# Reading an Arginine-Lined Helical Surface: An Antibody Case Study

An arginine near the end of a helix, with further arginines close by, gave this site its character. The target was a bacterial tetratricopeptide repeat protein, and the binder was an antibody Fv with a heavy and a light chain. Every structure below was modelled and every binding effect was a computed prediction; nothing was measured, and whether any design really binds is unknown.

Target sequence: MPSSDLTARMYFDQGQTAFTRGDYSGAEEYFKKAVEKDPQYHEAHRFLAESFEKQGFAHRARNAWERLHRITRDTAEQAEIKKRIDAL

Starting antibody, heavy and light chains: VH: QVQLQQSGDDLVKPGASVKLSCKASGYTFTNYAMDWIKQRPGQGLEWIGRIYPGNSNTYYNEIFKGKATLTVDISSSTAYIQLSSLSSEDSAVYFCARATVVEDVLLYWGQGTSVTVSS VL: DIQMTQSPASLSASVGETVTITCRTSGDIGDVLAWYQQKQGKSPQLLVYNADNLADGVPSRFSGSGSVTQYTLKISSLQPEDFGNYYCQHPTATSTTFGGGTKVEIK

The predicted pose of the binder on its target:
């Protein structure tokens, strides 16, 4: 679900561009800016967690998935996130 | 400007309860976690717990379960800690601090509230 | 479940000296470690996060390093305003743990 904040969406789009080209460190920086601008930005939190996983930062990834789990209300999604947390 | 303004110092009797406040301003209160930290005179920092005002999810250091209760009032952007069954070991400075979104580090701190339990 | 052991408990050093404070952890924390300074009578202030990232506005004479289970805070060219207590922290999304602290005295 996209943010209603235009600046957060700009950062998210830049993060996705970096992520798609395999620049996971750059993607992380943009997704961090997106969630700092909109702390409720669900998909930015998800891609931040993915960016940490791609870089091998397991502890940071676990923390990012925990933050996503906390703001997620959908039960099926909560269960998926918990599986990701438990695997780290 | 992010500010955390804590309630004034308290002198309390053993066995009583006290409720301390931390009023937040300069940011959207429901978007960030609030932590509480205890510091006894001449001692180190001891984490009490964390509350997320957006959904009231609360996490406690095990040693403070039953001692501390964290709550929020969203309408006033205020976080609270209630300390029960006070004893001399509860005499300390209590800080509130706001965690960052990504790193969970404590960037903004209140000025601290001193609680003195008279023996 | 991570335990943090900070050393030394106190140190005394002259202005201009370099000092090092160590934080040992009971398990691998993946560089998820922060350092704080607390001057007497004041609230703590963030110095370093993620082991080696300097927080905004922190003088460059402070630096963090380390990995896995051993982390250090280095203060180069110690200044009179650096007197105080220093704490390491391992933060997570659901909890946090502080080290026992190091008192730095300027002599």
């Amino acid at each position: 679900m996209p943010s209603s904040d235009l600046t957060a969406r700009m950062y998210f789009d830049q993060g996705q561009t970096a992520f798609t080209r395999g620049d996971y460190s750059g993607a992380e920086e943009y997704f961090k800016k997106a969630v700092e601008k909109d702390p409720q930005y669900h998909e930015a939190h998800r891609f931040l967690a993915e960016s940490f996983e791609k870089q091998g930062f397991a502890h940071r990834a676990r923390n990012a998935w925990e933050r996503l789990h906390r703001i997620t209300r959908d039960t099926a999604e909560q269960a998926e996130i918990k599986k990701r947390i438990d695997a780290l | 400007q992010v500010q955390l303004q804590q309630s004034g110092d308290d002198l309390v009797k053993p066995g009583a309860s006290v409720k301390l406040s931390c009023k937040a301003s300069g940011y959207t209160f429901t978007n960030y976690a609030m932590d509480w930290i205890k510091q006894r005179p001449g001692q180190g920092l001891e984490w009490i717990g964390r509350i997320y005002p957006g959904n009231s999810n609360t996490y406690y250091n095990e040693i403070f379960k039953g001692k501390a209760t964290l709550t929020v009032d969203i309408s006033s952007s205020t976080a609270y800690i209630q300390l029960s069954s006070l004893s001399s070991e509860d005499s300390a400075v209590y800080f509130c601090a706001r965690a960052t979104v990504v790193e969970d580090v404590l960037l903004y701190w209140g000025q601290g509230t001193s609680v003195t339990v008279s023996s | 479940d991570i335990q943090m052991t900070q050393s030394p408990a106190s140190l005394s050093a002259s202005v201009g000296e370099t000092v090092t404070i160590t934080c040992r952890t009971s398990g691998d924390i993946g560089d998820v470690l922060a350092w704080y300074q607390q001057k007497q009578g004041k609230s703590p202030q963030l110095l370093v996060y993620n082991a080696d990232n300097l927080a905004d506005g922190v003088p460059s004479r402070f630096s963090g390093s380390g990995s896995v289970t051993q982390y250090t805070l280095k203060i180069s060219s110690l200044q009179p305003e650096d007197f105080g207590n220093y704490y390491c922290q391992h933060p997570t999304a659901t909890s946090t743990t502080f080290g026992g602290g190091t008192k730095v005295e300027i002599k």

Residues were numbered sequentially along each chain, not by an antibody scheme. The distinctive arginine was target R70. In the starting model, heavy Y52 lay against it and hydrogen-bonded to it, while the side chain of heavy N55 bonded to its backbone. Heavy N31 and Y32 met the target loop at P39 and Q40. Heavy V101 and V102 filled the middle, flanked by the acids E103 and D104, which paired with target K32 and R67. The light chain added lighter contacts with target H59, R60, N63 and E66.

Each design changed the incumbent, the best version so far, and replaced it only if predicted to bind better.

## 1. Heavy Y32P

As far as binding the target went, heavy Y32P was predicted to be detrimental, and the incumbent stayed. Y32, in CDR-H1, had rested its aromatic ring against target P39; P32 made no steady contact. The light chain gained contacts with target H59 and a salt bridge from D31 to R60, but lost the A93 contact with E66. The likeliest reason was the loss of a broad aromatic surface beside a proline.

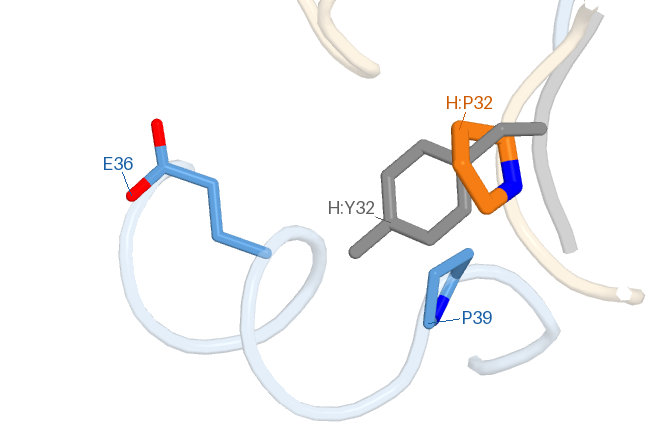
Heavy Y32P with target E36 and P39; the old side chain is gray, the new one orange and the target's residues blue. The close-ups each come from a single predicted structure, whose polar contacts are dashed; the text counts only contacts that most of the models share.

## 2. Heavy N31T

The predicted binding verdict on heavy N31T was "worsened", so the incumbent stood. N31, also in CDR-H1, had touched target P39 and hydrogen-bonded to Q40. T31 kept the proline contact but not the hydrogen bond, and light A93 again lost its contact with E66. The missing polar link to Q40 probably mattered, since the proline contact alone had survived.

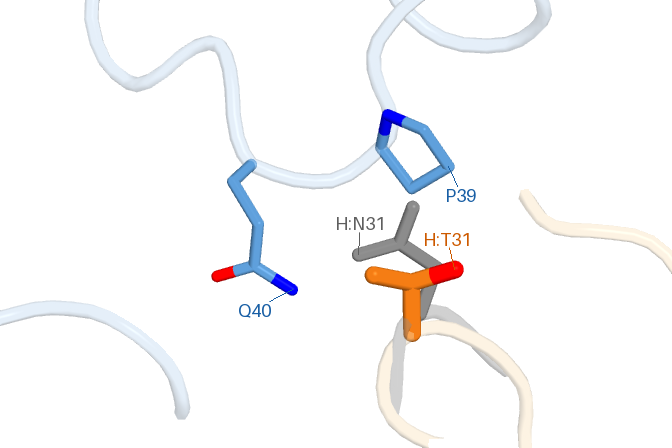
Heavy N31T with target P39 and Q40.

## 3. Light I29V

Light I29V was predicted to make binding no different, and it was not carried forward. I29, in CDR-L1, had only grazed target H59, and V29 did the same. Removing one methylene from a side chain at the margin of the interface presumably left little to gain or lose.

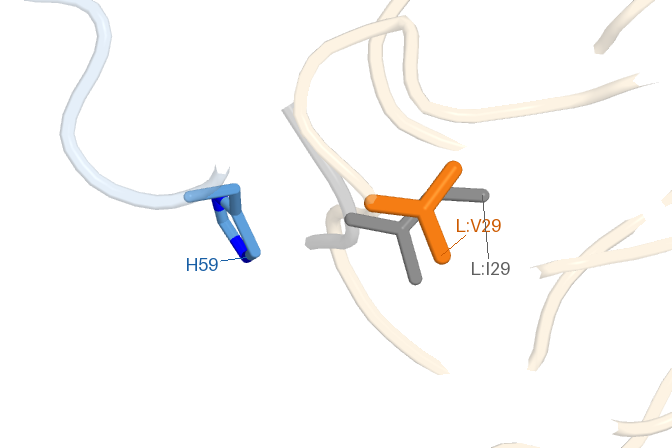
Light I29V with target H59.

## 4. Light T94Y

As far as binding went, light T94Y was expected to be detrimental, and the incumbent remained. T94, in CDR-L3, had made only slight contact with target E66. Y94 lay against E66, hydrogen-bonded to its backbone and also bonded to H69, while heavy Y32 gained a bond to the backbone of E36. The contacts therefore did not explain the loss; the cost of fitting a much larger side chain was one possibility.

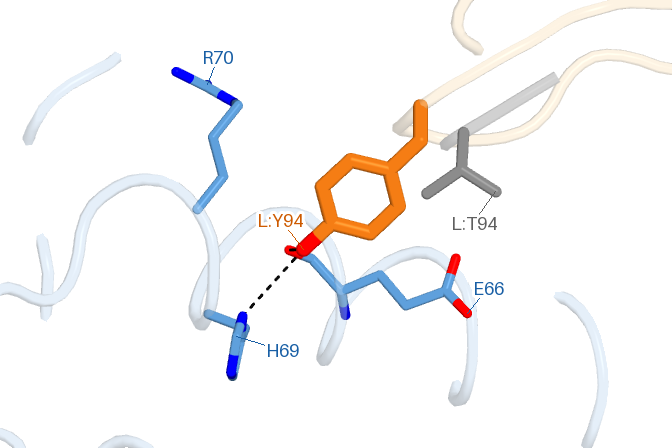
Light T94Y with target E66, H69 and R70.

## 5. Heavy N55R

The predicted binding verdict on heavy N55R was "improved", and the mutation joined the incumbent. N55, in CDR-H2, had used its side chain to hydrogen-bond to the backbone of target R70, and R55 preserved that bond. Nearby, heavy N57 gained contact with R70. The longer arginine may have offered more surface to the target, though bringing positive charge to an arginine-rich region was no obvious advantage, and the contacts explained the gain only in part.

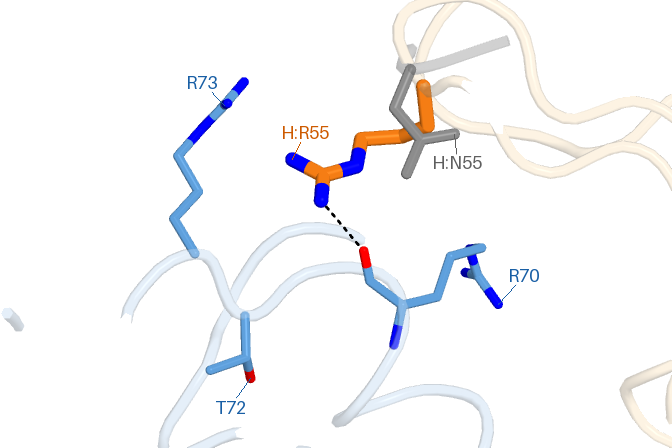
Heavy N55R with target R70, T72 and R73.

## 6. Heavy N31K

Heavy N31K was predicted to make binding weaker, so N31 was retained. K31 still touched target P39 but lost the hydrogen bond to Q40, just as T31 had. Heavy Y32 and V101 gained contacts with E36, while heavy N57 lost its contact with R70. The shared loss of the Q40 bond was the simplest explanation for both failed replacements of N31: neither a shorter polar side chain nor a longer charged one made up for it.

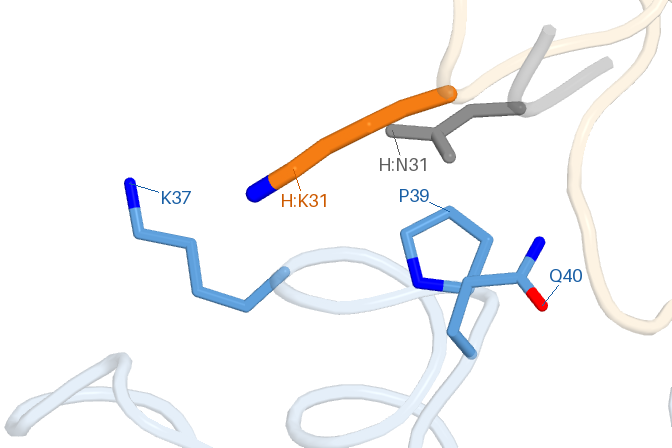
Heavy N31K with target K37, P39 and Q40.

## 7. Light T92I

As far as binding the target went, light T92I was predicted to be severely detrimental, and it was set aside. T92, in CDR-L3, had lightly brushed target N63. I92 pressed against N63 more fully, but neighboring light A93 lost both its backbone hydrogen bond to N63 and its contact with that residue. Heavy V101 gained contact with E36, and heavy N57 lost R70. A greasy side chain was probably a poor partner for a polar asparagine, particularly when a hydrogen bond disappeared beside it.

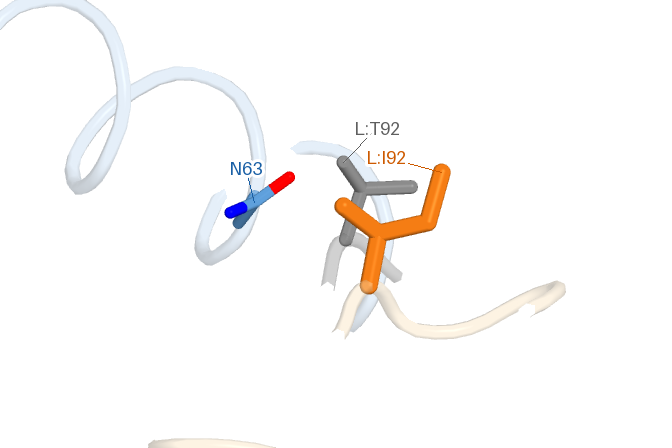
Light T92I with target N63.

## 8. Heavy Y52R

The predicted binding verdict on heavy Y52R was "much worsened", and Y52 stayed. In CDR-H2, Y52 had both lain against target R70 and hydrogen-bonded to it. R52 instead placed one positive charge near another, and light A93 lost its backbone bond to N63. Repulsion between the two arginines, together with the loss of the aromatic ring, probably accounted for much of the damage.

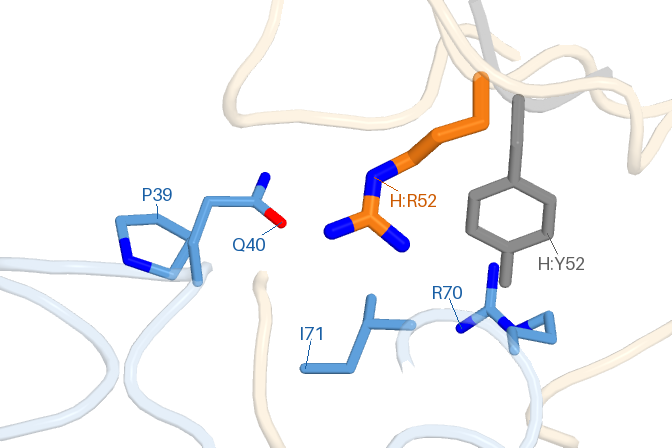
Heavy Y52R with target P39, Q40, R70 and I71.

## 9. Heavy N57I

Heavy N57I was predicted to make binding stronger, and it became part of the incumbent alongside R55. N57, in CDR-H2, had touched target R70, and I57 touched the same residue. The kind of contact was unchanged, but isoleucine is more hydrophobic than asparagine and may have suited the carbon-rich stretch of the arginine side chain better.

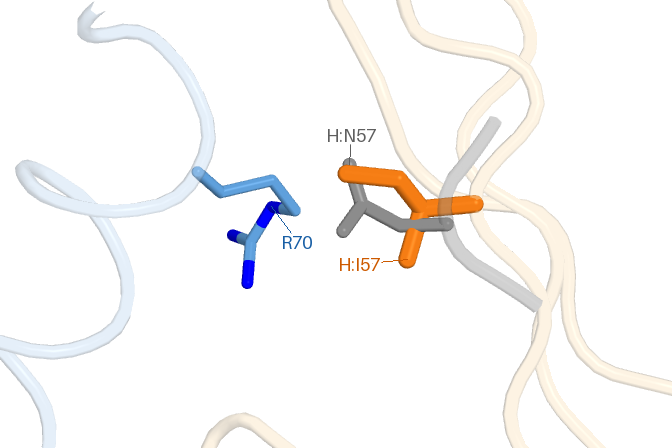
Heavy N57I with target R70.

## 10. Heavy R55N

As far as binding went, heavy R55N, which restored the original residue, was predicted to be neutral; the incumbent kept R55. Both side chains hydrogen-bonded to the backbone of target R70. R55 also sat near the like charge of R73, which N55 avoided, but heavy Y52 lost its hydrogen bond to R70. Relief from repulsion may have offset that loss. The advantage seen when R55 was introduced did not show clearly here, with I57 now in place.

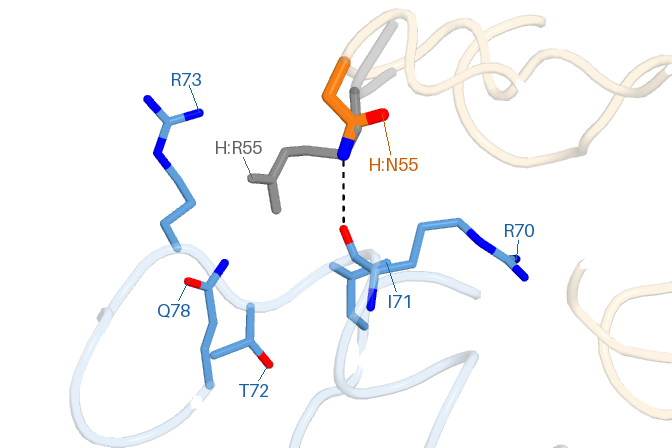
Heavy R55N with target R70, I71, T72, R73 and Q78.

## 11. Light D52N

The predicted binding verdict on light D52N was "steady", and the incumbent was unchanged. Neither D52 nor N52, in CDR-L2, made a steady contact with the target. Removing a negative charge there had no visible consequence, presumably because the position lay too far from the target to matter much.

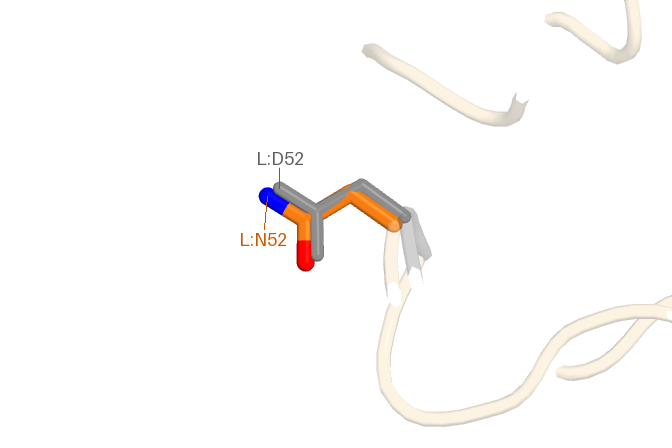
Light D52N, with no target residue close enough to be drawn.

## 12. Light I29V

Light I29V, tried again now that the heavy chain carried R55 and I57, was predicted to make binding no different. I29 was retained. Both side chains grazed target H59, as before, so the changes in the heavy chain had not made this small trim any more consequential.

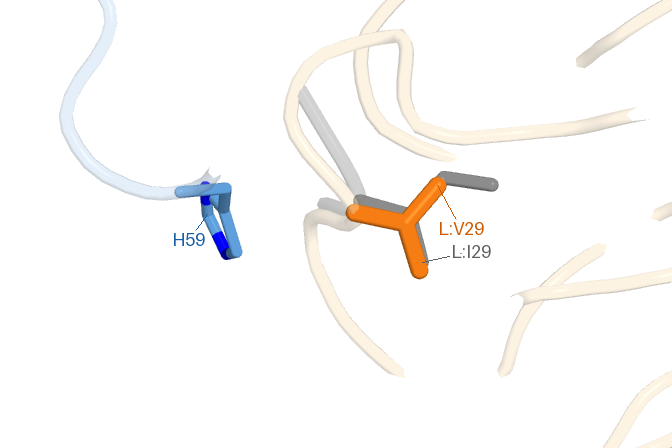
Light I29V with target H59, in the incumbent carrying heavy R55 and I57.

## 13. Heavy A33D

As far as binding the target went, heavy A33D was predicted to be beneficial, and it entered the incumbent. A33, in CDR-H1, had made no steady contact. D33 formed a salt bridge with target R70. Heavy Y52 gave up its hydrogen bond to R70 but gained one to Q40 and a new contact with I71. Placing a negative charge beside an arginine was the likely source of the gain, although the shift of Y52 may have contributed.

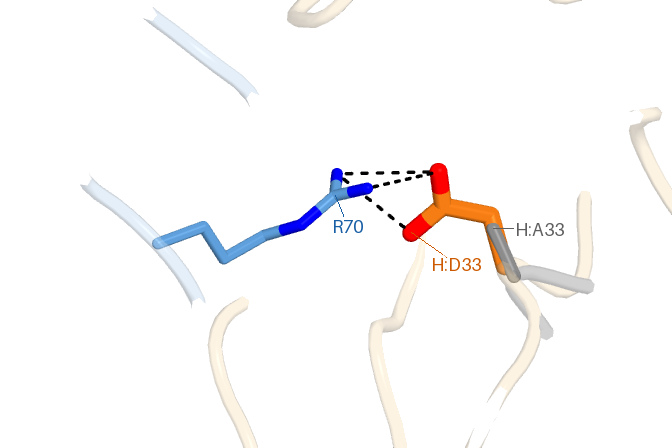
Heavy A33D with target R70.

## 14. Light I29V

The predicted binding verdict on light I29V, now tested beside heavy D33, was once more "steady", and the incumbent kept I29. The slight contact with target H59 was the same with either residue. A marginal contact exchanged for a near-identical one offered little reason for change.

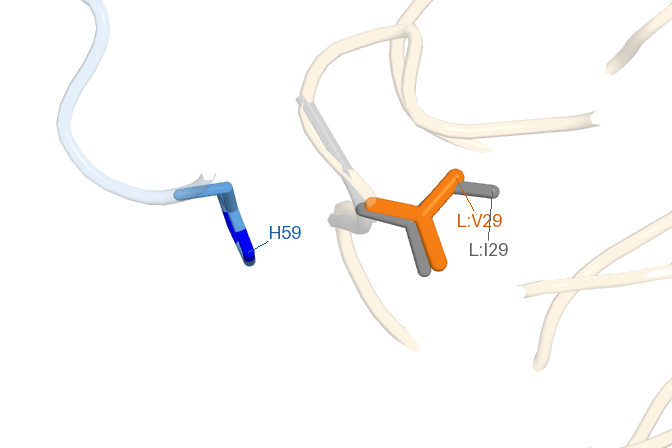
Light I29V with target H59, in the incumbent carrying heavy D33.

## 15. Light Y49E

Light Y49E was predicted to make binding no different, so Y49 remained. This framework residue had only skimmed target K32, whereas E49 formed a salt bridge with it. The new bond might have been expected to help. However, K32 was already paired with heavy E103 in the starting model, so a second acid may have added little.

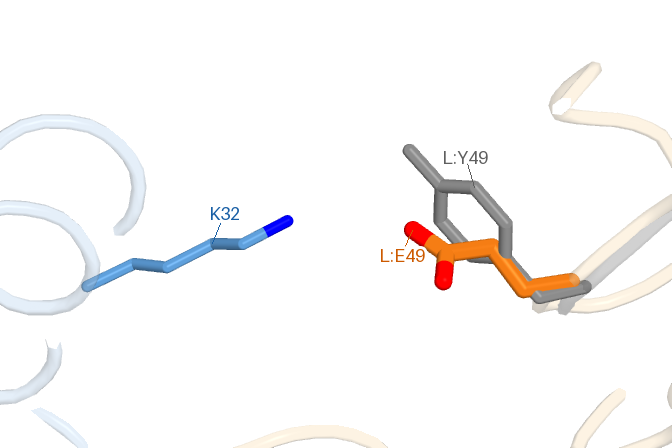
Light Y49E with target K32.

## 16. Heavy R55N

As far as binding went, heavy R55N, tested again with D33 present, was predicted to be neutral, and R55 was kept. R55 had hydrogen-bonded to the backbones of target R70 and T72 and lain against R73, despite the like charge. N55 kept only the bond to R70. The extra contacts of arginine may have been offset by its repulsion from R73.

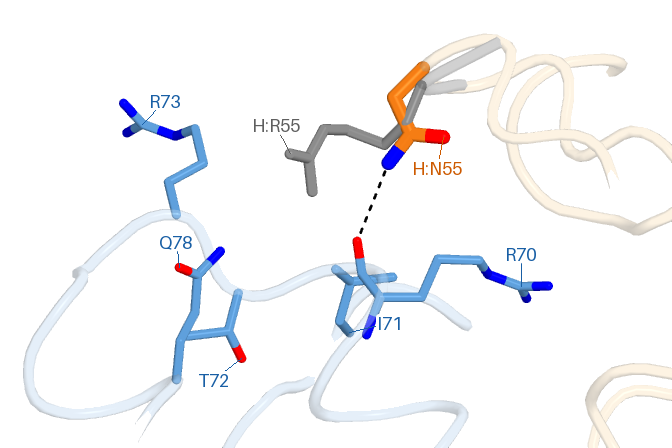
Heavy R55N with target R70, I71, T72, R73 and Q78, in the incumbent carrying heavy D33.

## The best design

The best design carried three heavy-chain mutations, N55R, N57I and A33D. It was predicted to bind far better than the starting antibody, through a confidently modelled interface.

Best antibody, heavy and light chains: VH: QVQLQQSGDDLVKPGASVKLSCKASGYTFTNYDMDWIKQRPGQGLEWIGRIYPGRSITYYNEIFKGKATLTVDISSSTAYIQLSSLSSEDSAVYFCARATVVEDVLLYWGQGTSVTVSS VL: DIQMTQSPASLSASVGETVTITCRTSGDIGDVLAWYQQKQGKSPQLLVYNADNLADGVPSRFSGSGSVTQYTLKISSLQPEDFGNYYCQHPTATSTTFGGGTKVEIK

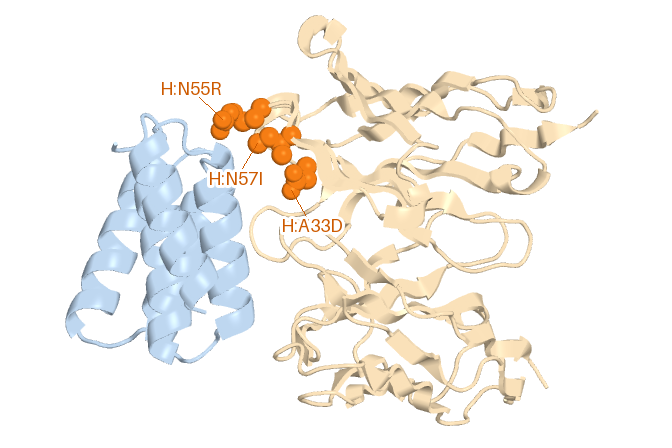
The whole final complex, with the target pale blue, the binder pale orange and the side chains that differ from the start shown as orange spheres.

## What this target wanted from a binder

The predictions favored a heavy chain built around target R70. They favored an acid at heavy 33 to pair with it, an aromatic residue at heavy 52 beside it, and a hydrophobic side chain at heavy 57 against it. A positive charge at heavy 52 was strongly disfavored.

At the P39 and Q40 loop, they favored tyrosine at heavy 32 over proline, and asparagine at heavy 31 over threonine or lysine. At heavy 55, a side chain able to hydrogen-bond to the backbone of R70 was common to every version tried. Arginine helped when introduced, but two later returns to asparagine were neutral, so its advantage remained doubtful.

In CDR-H3, V101 and V102 supplied hydrophobic contact and backbone bonds to R67, while E103 and D104 answered K32 and R67. These positions were never varied, so their importance was inferred from contacts alone.

The light chain called for restraint. The predictions disfavored bulky tyrosine at light 94 and, more strongly, isoleucine at light 92, near polar N63. Changes at light 29, 49 and 52 were neutral. The general lesson was to match charge and polarity at the central contacts, and not to assume that a new contact, even a salt bridge, would improve predicted binding.